Interviewer: Which surface of the target does this minibinder cover?

Designer: A helix of ribosome maturation factor RimP, the strand beside it and the loop after that strand. Every structure and binding effect here is computed rather than measured.

Interviewer: The target sequence is: MSRLTKIVEKNLLPEMVLMNIVEDPHGHLVRVVVDGERPITISETAELIRKIKASEDMMVEYPDGLRIEVTTPGLDQPLEEPFQYRKNRSRMLDIVFEDGEVNPKTVTGKVISANDCCVTVDHDGRELILDYSQIKTAKVKLEFN

The 63-residue starting binder is: MKKIEITKETFEKKILKNLEKKGFSLILGKDDLFYMRGYDEKGREVIVEYDPETERYFVTYLN

Predicted complex (target, then binder):
Amino acid sequence: MSRLTKIVEKNLLPEMVLMNIVEDPHGHLVRVVVDGERPITISETAELIRKIKASEDMMVEYPDGLRIEVTTPGLDQPLEEPFQYRKNRSRMLDIVFEDGEVNPKTVTGKVISANDCCVTVDHDGRELILDYSQIKTAKVKLEFN
Amino acid sequence: MKKIEITKETFEKKILKNLEKKGFSLILGKDDLFYMRGYDEKGREVIVEYDPETERYFVTYLN
Repeated sequence: MSRLTKIVEKNLLPEMVLMNIVEDPHGHLVRVVVDGERPITISETAELIRKIKASEDMMVEYPDGLRIEVTTPGLDQPLEEPFQYRKNRSRMLDIVFEDGEVNPKTVTGKVISANDCCVTVDHDGRELILDYSQIKTAKVKLEFN
Repeated sequence: MKKIEITKETFEKKILKNLEKKGFSLILGKDDLFYMRGYDEKGREVIVEYDPETERYFVTYLN
């Protein structure tokens, strides 16, 4: 775990989850990706940025300053954590998964439930339970009205 | 570039709505104001300036 990761995790607001940190060496910029079971607001992201920049650890580690950008994932990004499946309950997902055969399989299904190990989806009236370890990608199916 | 003040409601309905697919990003500028890249309904890039102390929002189009 990098020092920057520890600093960011120490300053997360309640119910925020750190998804990724991407450093851009050219611009002295760090992009912090956060998500949560409830929607993260612009006010919360502003508070996070101020807490990180005001921390003593940041001033010691980056004395010349560091630009911090906080980003939330869009609906077009793959789900990576169990809480992201829970927050998408009742939504349609496109899931690519492995079932022990050579080629991965694809299913489109509505999220019924999700716990720490598995998501349950409804595909055409049938329930399919997938362990997260079987899932290669899962995305919210974007529909147009 | 002209900066236009908008309401919180306009920000939420016209800027945040267009960010649903991509998510949003916020960065603190040297002037202690927060900046967000966004897109209007035609996909044009905008910069939103946000002041959390006053809850004021300003939009600049980048063309």

Binder Glu20 contacts target Leu75, while binder Phe24 rests against target Ile42, Thr45 and Thr72. Does Glu20→Arg/Phe24→Tyr push affinity up or down?

Designer: Sharply down, by prediction, with no reliable placement on RimP. Either the reversed charge or the added hydroxyl could be responsible.

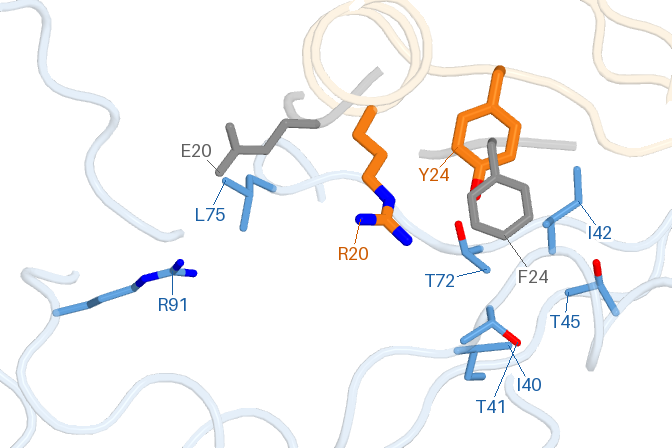
Glu20→Arg/Phe24→Tyr on the earlier pose near target Ile42, Thr72 and Leu75, with old side chains gray, new ones orange and target residues blue. Dashes in these pictures mark polar contacts in a single prediction; only those that persist from model to model count as bonds in the text.

Interviewer: Explain what Phe24→Lys/Ile27→Val does. It replaces that same ring and trims a strand residue touching target Glu69.

Designer: It severely impairs predicted binding, leaving the pose uncertain. I suspect a charged lysine suits target Ile42 poorly, though the valine may contribute.

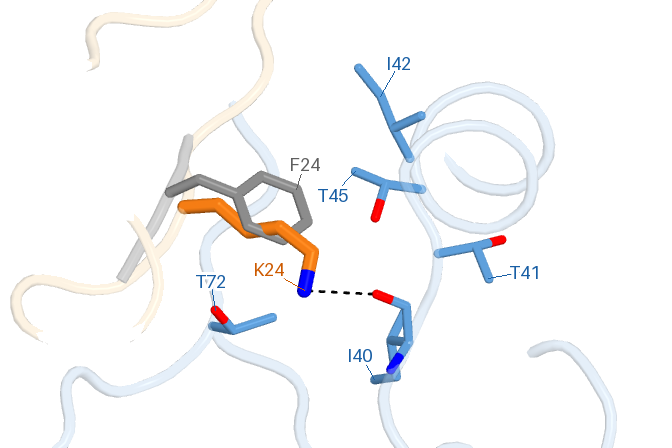
Phe24→Lys beside target Ile42, Thr45 and Thr72.

Interviewer: In the binder's helix, Leu16 has no steady contact and Lys22 forms a salt bridge with target Asp76. With Leu16→Glu/Lys22→Phe, which way would binding move?

Designer: Upward, the model says, making this the incumbent. Binder Phe22 lies against target Leu75, their backbones hydrogen-bonded, while binder Glu16 grazes target Ile42. The binder's Leu19 and Glu20 now engage that isoleucine as its Phe11 and Leu26 ease away. The helix probably seats better, through either mutation or both.

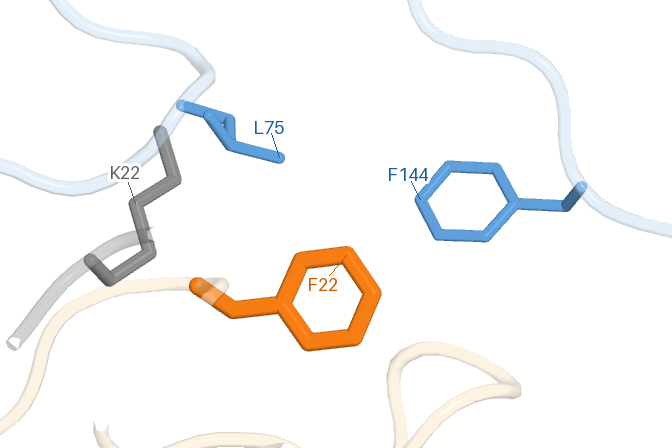
Lys22→Phe near target Leu75 and Phe144, with the old binder laid onto the new pose.

Interviewer: Binder Phe11 now only brushes target Ile42, and binder Gly29 has no steady partner. Would Phe11→Met/Gly29→Gln tighten or loosen the grip?

Designer: Loosen it greatly, in the prediction, and no convincing complex emerges. Those sparse contacts don't explain why.

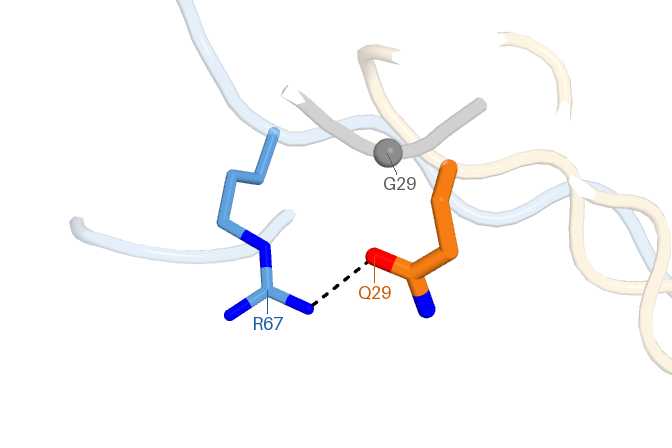
Gly29→Gln near target Arg67.

Interviewer: In the binder's loops, Gly23 skims target Thr72, Pro73 and Gly74, while Glu41 makes no lasting contact. If I introduce Gly23→Leu/Glu41→Thr, does binding go down?

Designer: Yes, predicted binding drops steeply, without a dependable pose. Glycine may permit a tight turn that leucine resists.

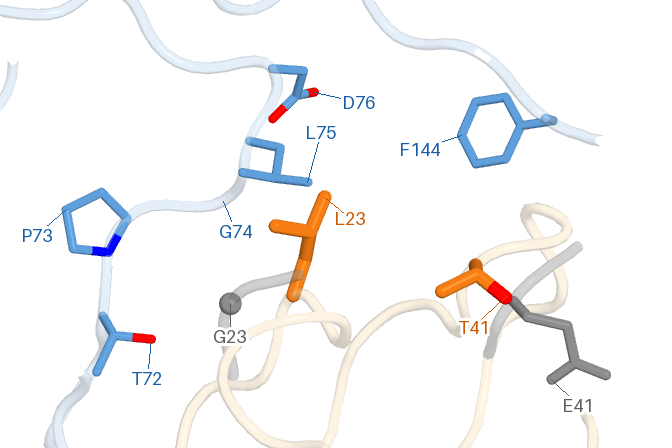
Gly23→Leu/Glu41→Thr on the earlier pose, with target Pro73, Gly74 and Phe144.

Interviewer: Binder Glu20 touches target Thr41 and Ile42, hydrogen-bonding to the latter's backbone. Binder Phe34 covers target Ala46 and Arg50. Before I order Glu20→Ala/Phe34→His, does it hurt?

Designer: Yes, modelled binding suffers badly. Both replacements make only glancing contact, and the binder loses Leu19's packing and Phe22's backbone bond. Alanine lacks a hydrogen-bonding side chain and histidine offers less nonpolar surface, so both are suspects.

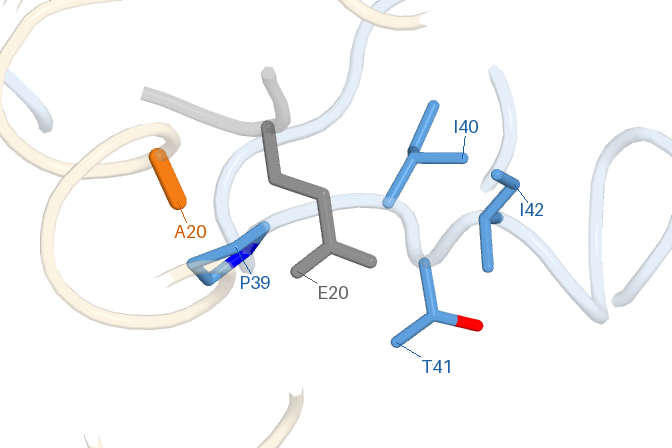
Glu20→Ala beside target Pro39, Thr41 and Ile42.

Interviewer: Binder Leu26 nestles against target Thr45, Ala46 and Ile49, pairing backbones with target Val70. Does Leu26→Met/Glu41→Val, which also changes that free loop position, push affinity up or down?

Designer: Neither, the prediction suggests, so the incumbent stays. Binder Met26 keeps those contacts and adds target Ile42, while the valine finds no steady partner. Another flexible hydrophobic side chain apparently serves equally well.

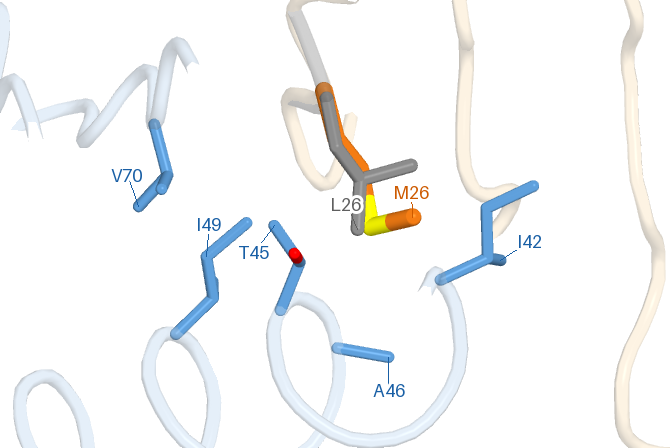
Leu26→Met among target Ile42, Thr45, Ala46, Ile49 and Val70.

Interviewer: Explain what Glu20→Asp/Lys30→Glu does. The original glutamate bonds to target Ile42's backbone, and the lysine hardly reaches target Arg67.

Designer: It greatly impairs computed binding, and the placement is unreliable. Aspartate keeps the charge but may be too short for that bond, though the charge reversal at binder position 30 clouds the inference.

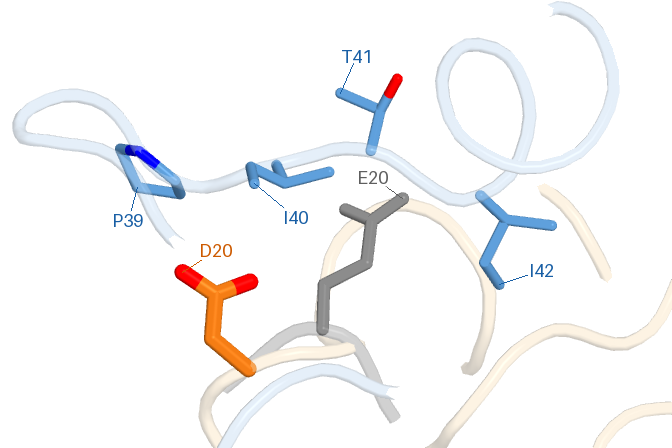
Glu20→Asp on the earlier pose, near target Thr41 and Ile42.

Interviewer: Binder Leu19 leans on target Ile42, and binder Phe34 on target Ala46 and Arg50. If the incumbent acquires Leu19→Tyr/Phe34→Tyr, where does binding go?

Designer: Far downward, by prediction, with no trustworthy pose. Tyrosine could crowd the leucine's space, or bury a hydroxyl without a partner at either site.

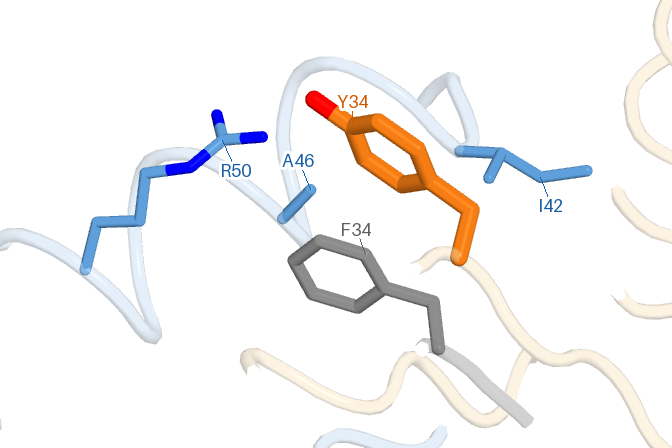
Phe34→Tyr on the earlier pose, facing target Ile42, Ala46 and Arg50.

Interviewer: Binder Phe22 holds target Leu75, while binder Ser25 hydrogen-bonds to target Glu69 and touches target Thr71. Would Phe22→Leu/Ser25→Phe tighten or loosen the grip?

Designer: Loosen it considerably, as modelled, and the binder sits differently. The leucine just brushes target Arg91, while the new phenylalanine meets target Ile40 and bonds through its backbone to target Thr72. A bulky ring may not fit where serine lies along the target strand.

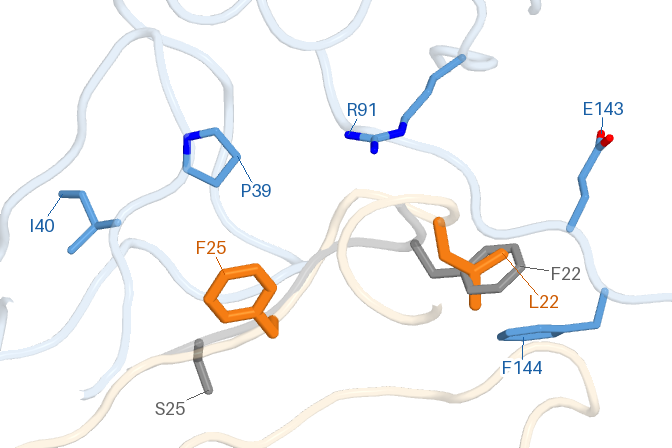
Phe22→Leu/Ser25→Phe near target Ile40 and Arg91, with the old binder laid onto the new pose.

Interviewer: If I introduce Leu19→His/Lys30→Tyr, replacing the leucine on target Ile42 and the lysine grazing target Arg67, does binding go down?

Designer: Yes, the expected drop is large, with no clear docking arrangement. Polar histidine is plausibly a poor neighbor for isoleucine, although the tyrosine's effect isn't separable.

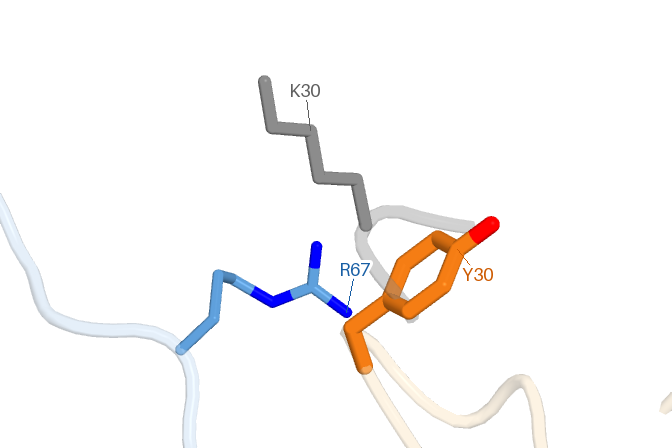
Lys30→Tyr on the earlier pose, near target Arg67.

Interviewer: Leu19→His/Gly23→Asn changes that leucine together with the glycine skimming target Pro73. Before it goes on the order sheet, does it hurt?

Designer: Yes, predicted binding suffers heavily, and the pose is unresolved. Both histidine variants fare poorly, which casts suspicion on that mutation without clearing the asparagine.

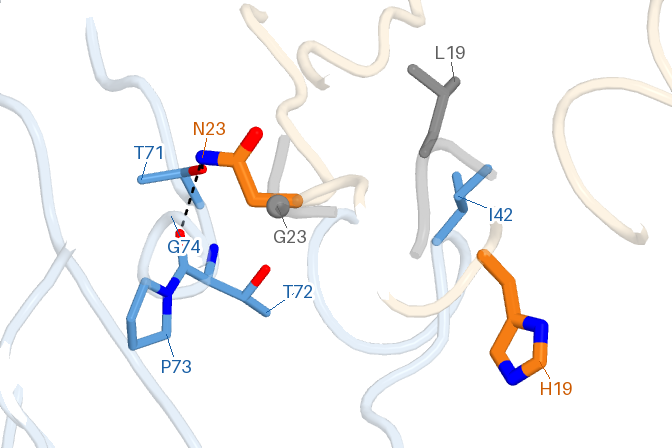
Leu19→His/Gly23→Asn near target Ile42, Thr72 and Pro73.

Interviewer: Binder Glu20 and Phe24 both touch target Thr41 and Ile42, and the latter binder residue pairs backbones with target Thr72. Does Glu20→Tyr/Phe24→Leu push affinity up or down?

Designer: Well down, in the model. The tyrosine keeps the hydrogen bond to target Ile42, but the pose shifts and the leucine pairs with target Thr71. Despite new contacts elsewhere, the binder loses Leu19's packing and Phe22's backbone bond. The original pair may keep the strands aligned.

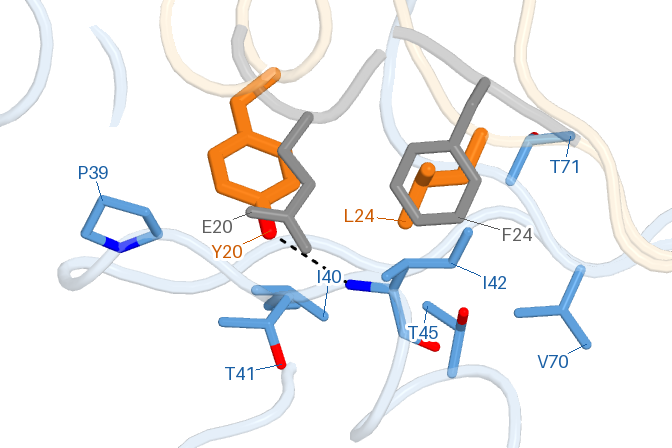
Glu20→Tyr/Phe24→Leu beside target Pro39, Ile42, Thr45 and Thr71.

Interviewer: Explain what Ile15→Val/Phe34→Trp does. The isoleucine has no steady target contact, and the phenylalanine sits on target Ala46 and Arg50.

Designer: It enhances predicted binding and becomes the incumbent. Binder Trp34 spans target Ile42 and Ala46, and binder Asp32 gains a salt bridge with target Arg50. The broader ring probably covers the helix better, though the valine may also help.

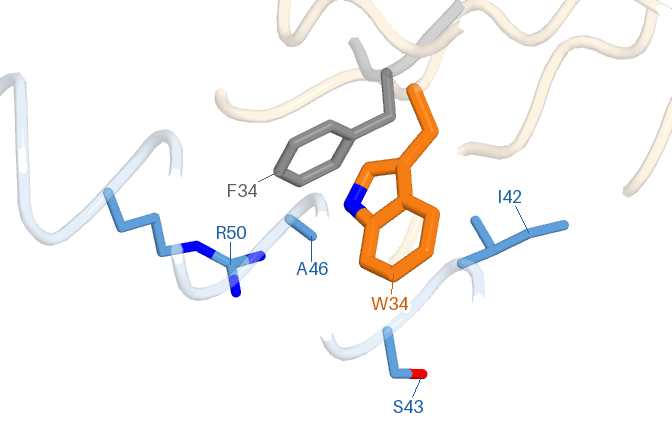
Phe34→Trp against target Ile42, Ser43, Ala46 and Arg50.

Interviewer: Suppose this incumbent acquires Glu20→Ala/Gly23→Asn, replacing the glutamate bonded to target Ile42 and the glycine beside target Pro73. Which way would binding move?

Designer: Steeply downward, by computation, with no credible pose. Each mutation also appears in an earlier weak variant, so a lost hydrogen bond and a strained turn both remain plausible.

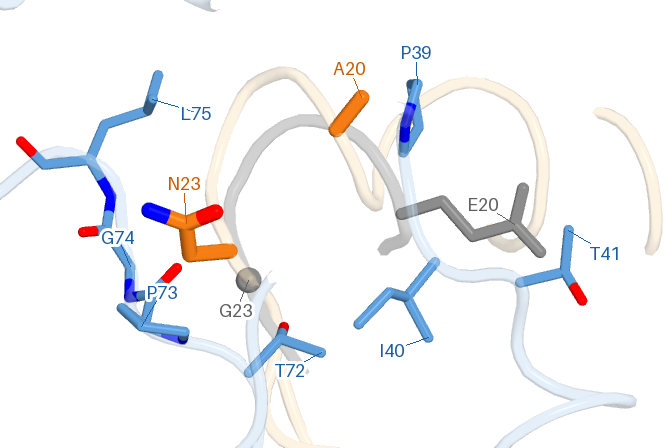
Glu20→Ala/Gly23→Asn on the earlier pose, near target Thr41, Thr72 and Pro73.

Interviewer: Binder Leu28 contacts target Ala46 and Ile49, and binder Glu41 now grazes target Phe144. Would Leu28→Pro/Glu41→Phe tighten or loosen the grip?

Designer: Neither, as predicted, so the incumbent stands. The proline meets target Ile49 and Ile68, while the phenylalanine remains peripheral. Binder Ser25 switches its hydrogen bond from target Glu69 to target Thr71. Gains and losses seem to cancel.

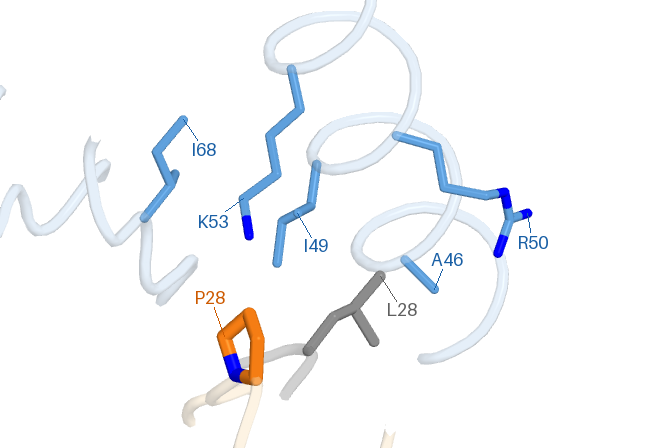
Leu28→Pro near target Ala46, Ile49 and Ile68.

Interviewer: If I introduce Glu20→Ser/Leu26→Gln, changing the glutamate at target Ile42 and the leucine against target Thr45, Ala46 and Ile49, does binding go down?

Designer: Yes, predicted binding falls a long way. The glutamine keeps the leucine's contacts and adds hydrogen bonds to target Thr45 and Ala46, but the serine merely skims target Ile40, and binder Phe22 loses its backbone bond. The new bonds may not repay burying an amide and losing the glutamate.

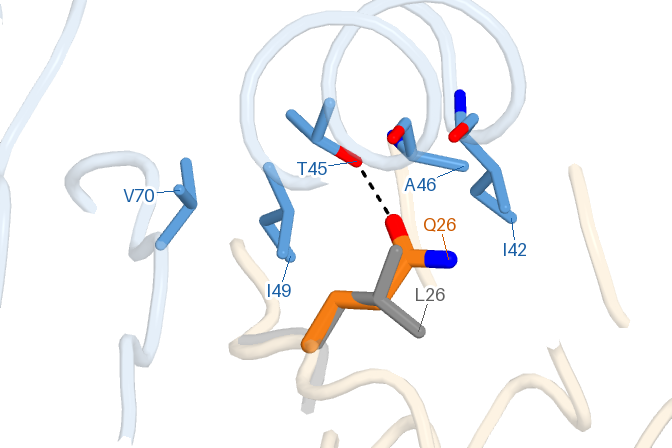
Leu26→Gln among target Thr45, Ala46, Ile49 and Val70.

Interviewer: Which design comes out best overall?

Designer: The one carrying Ile15→Val/Leu16→Glu/Lys22→Phe/Phe34→Trp, predicted to bind far better than the start, with a confidently modelled interface: MKKIEITKETFEKKVEKNLEKFGFSLILGKDDLWYMRGYDEKGREVIVEYDPETERYFVTYLN

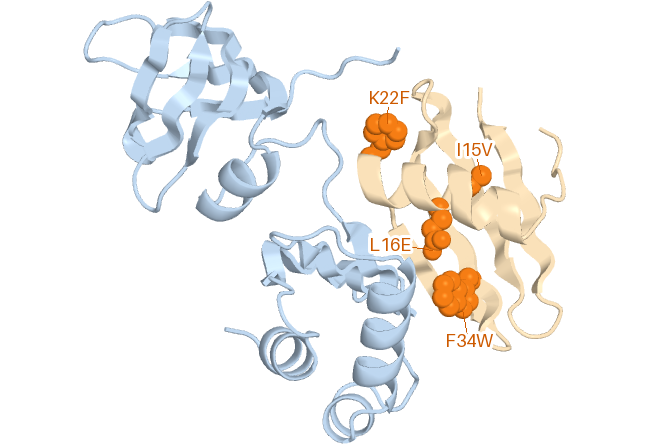
The final complex, with the target pale blue, the binder pale orange and the side chains that differ from the start as orange spheres.

Interviewer: What does this target want from a binder?

Designer: The predictions favor hydrophobic cover for its helix. Binder Leu19, Phe24, Trp34 and Met36 surround target Ile42, while binder Leu26 and Leu28 cover target Ala46 and Ile49. Backbone hydrogen bonds join binder Phe22, Phe24 and Leu26 to target Leu75, Thr72 and Val70, respectively. Polar support comes from binder Glu20, Ser25 and Asp32, which meet the target's Ile42 backbone, Glu69 and Arg50.

On the binder, methionine at 26, proline at 28 and hydrophobic residues at 41 appear tolerated. The predictions disfavor variants that replace Glu20, Gly23 or Phe24, put a bulky ring at 25, or bring more polar side chains to 19 or 26, or histidine or tyrosine to 34. Because the mutations come in pairs, each single-position preference remains an inference.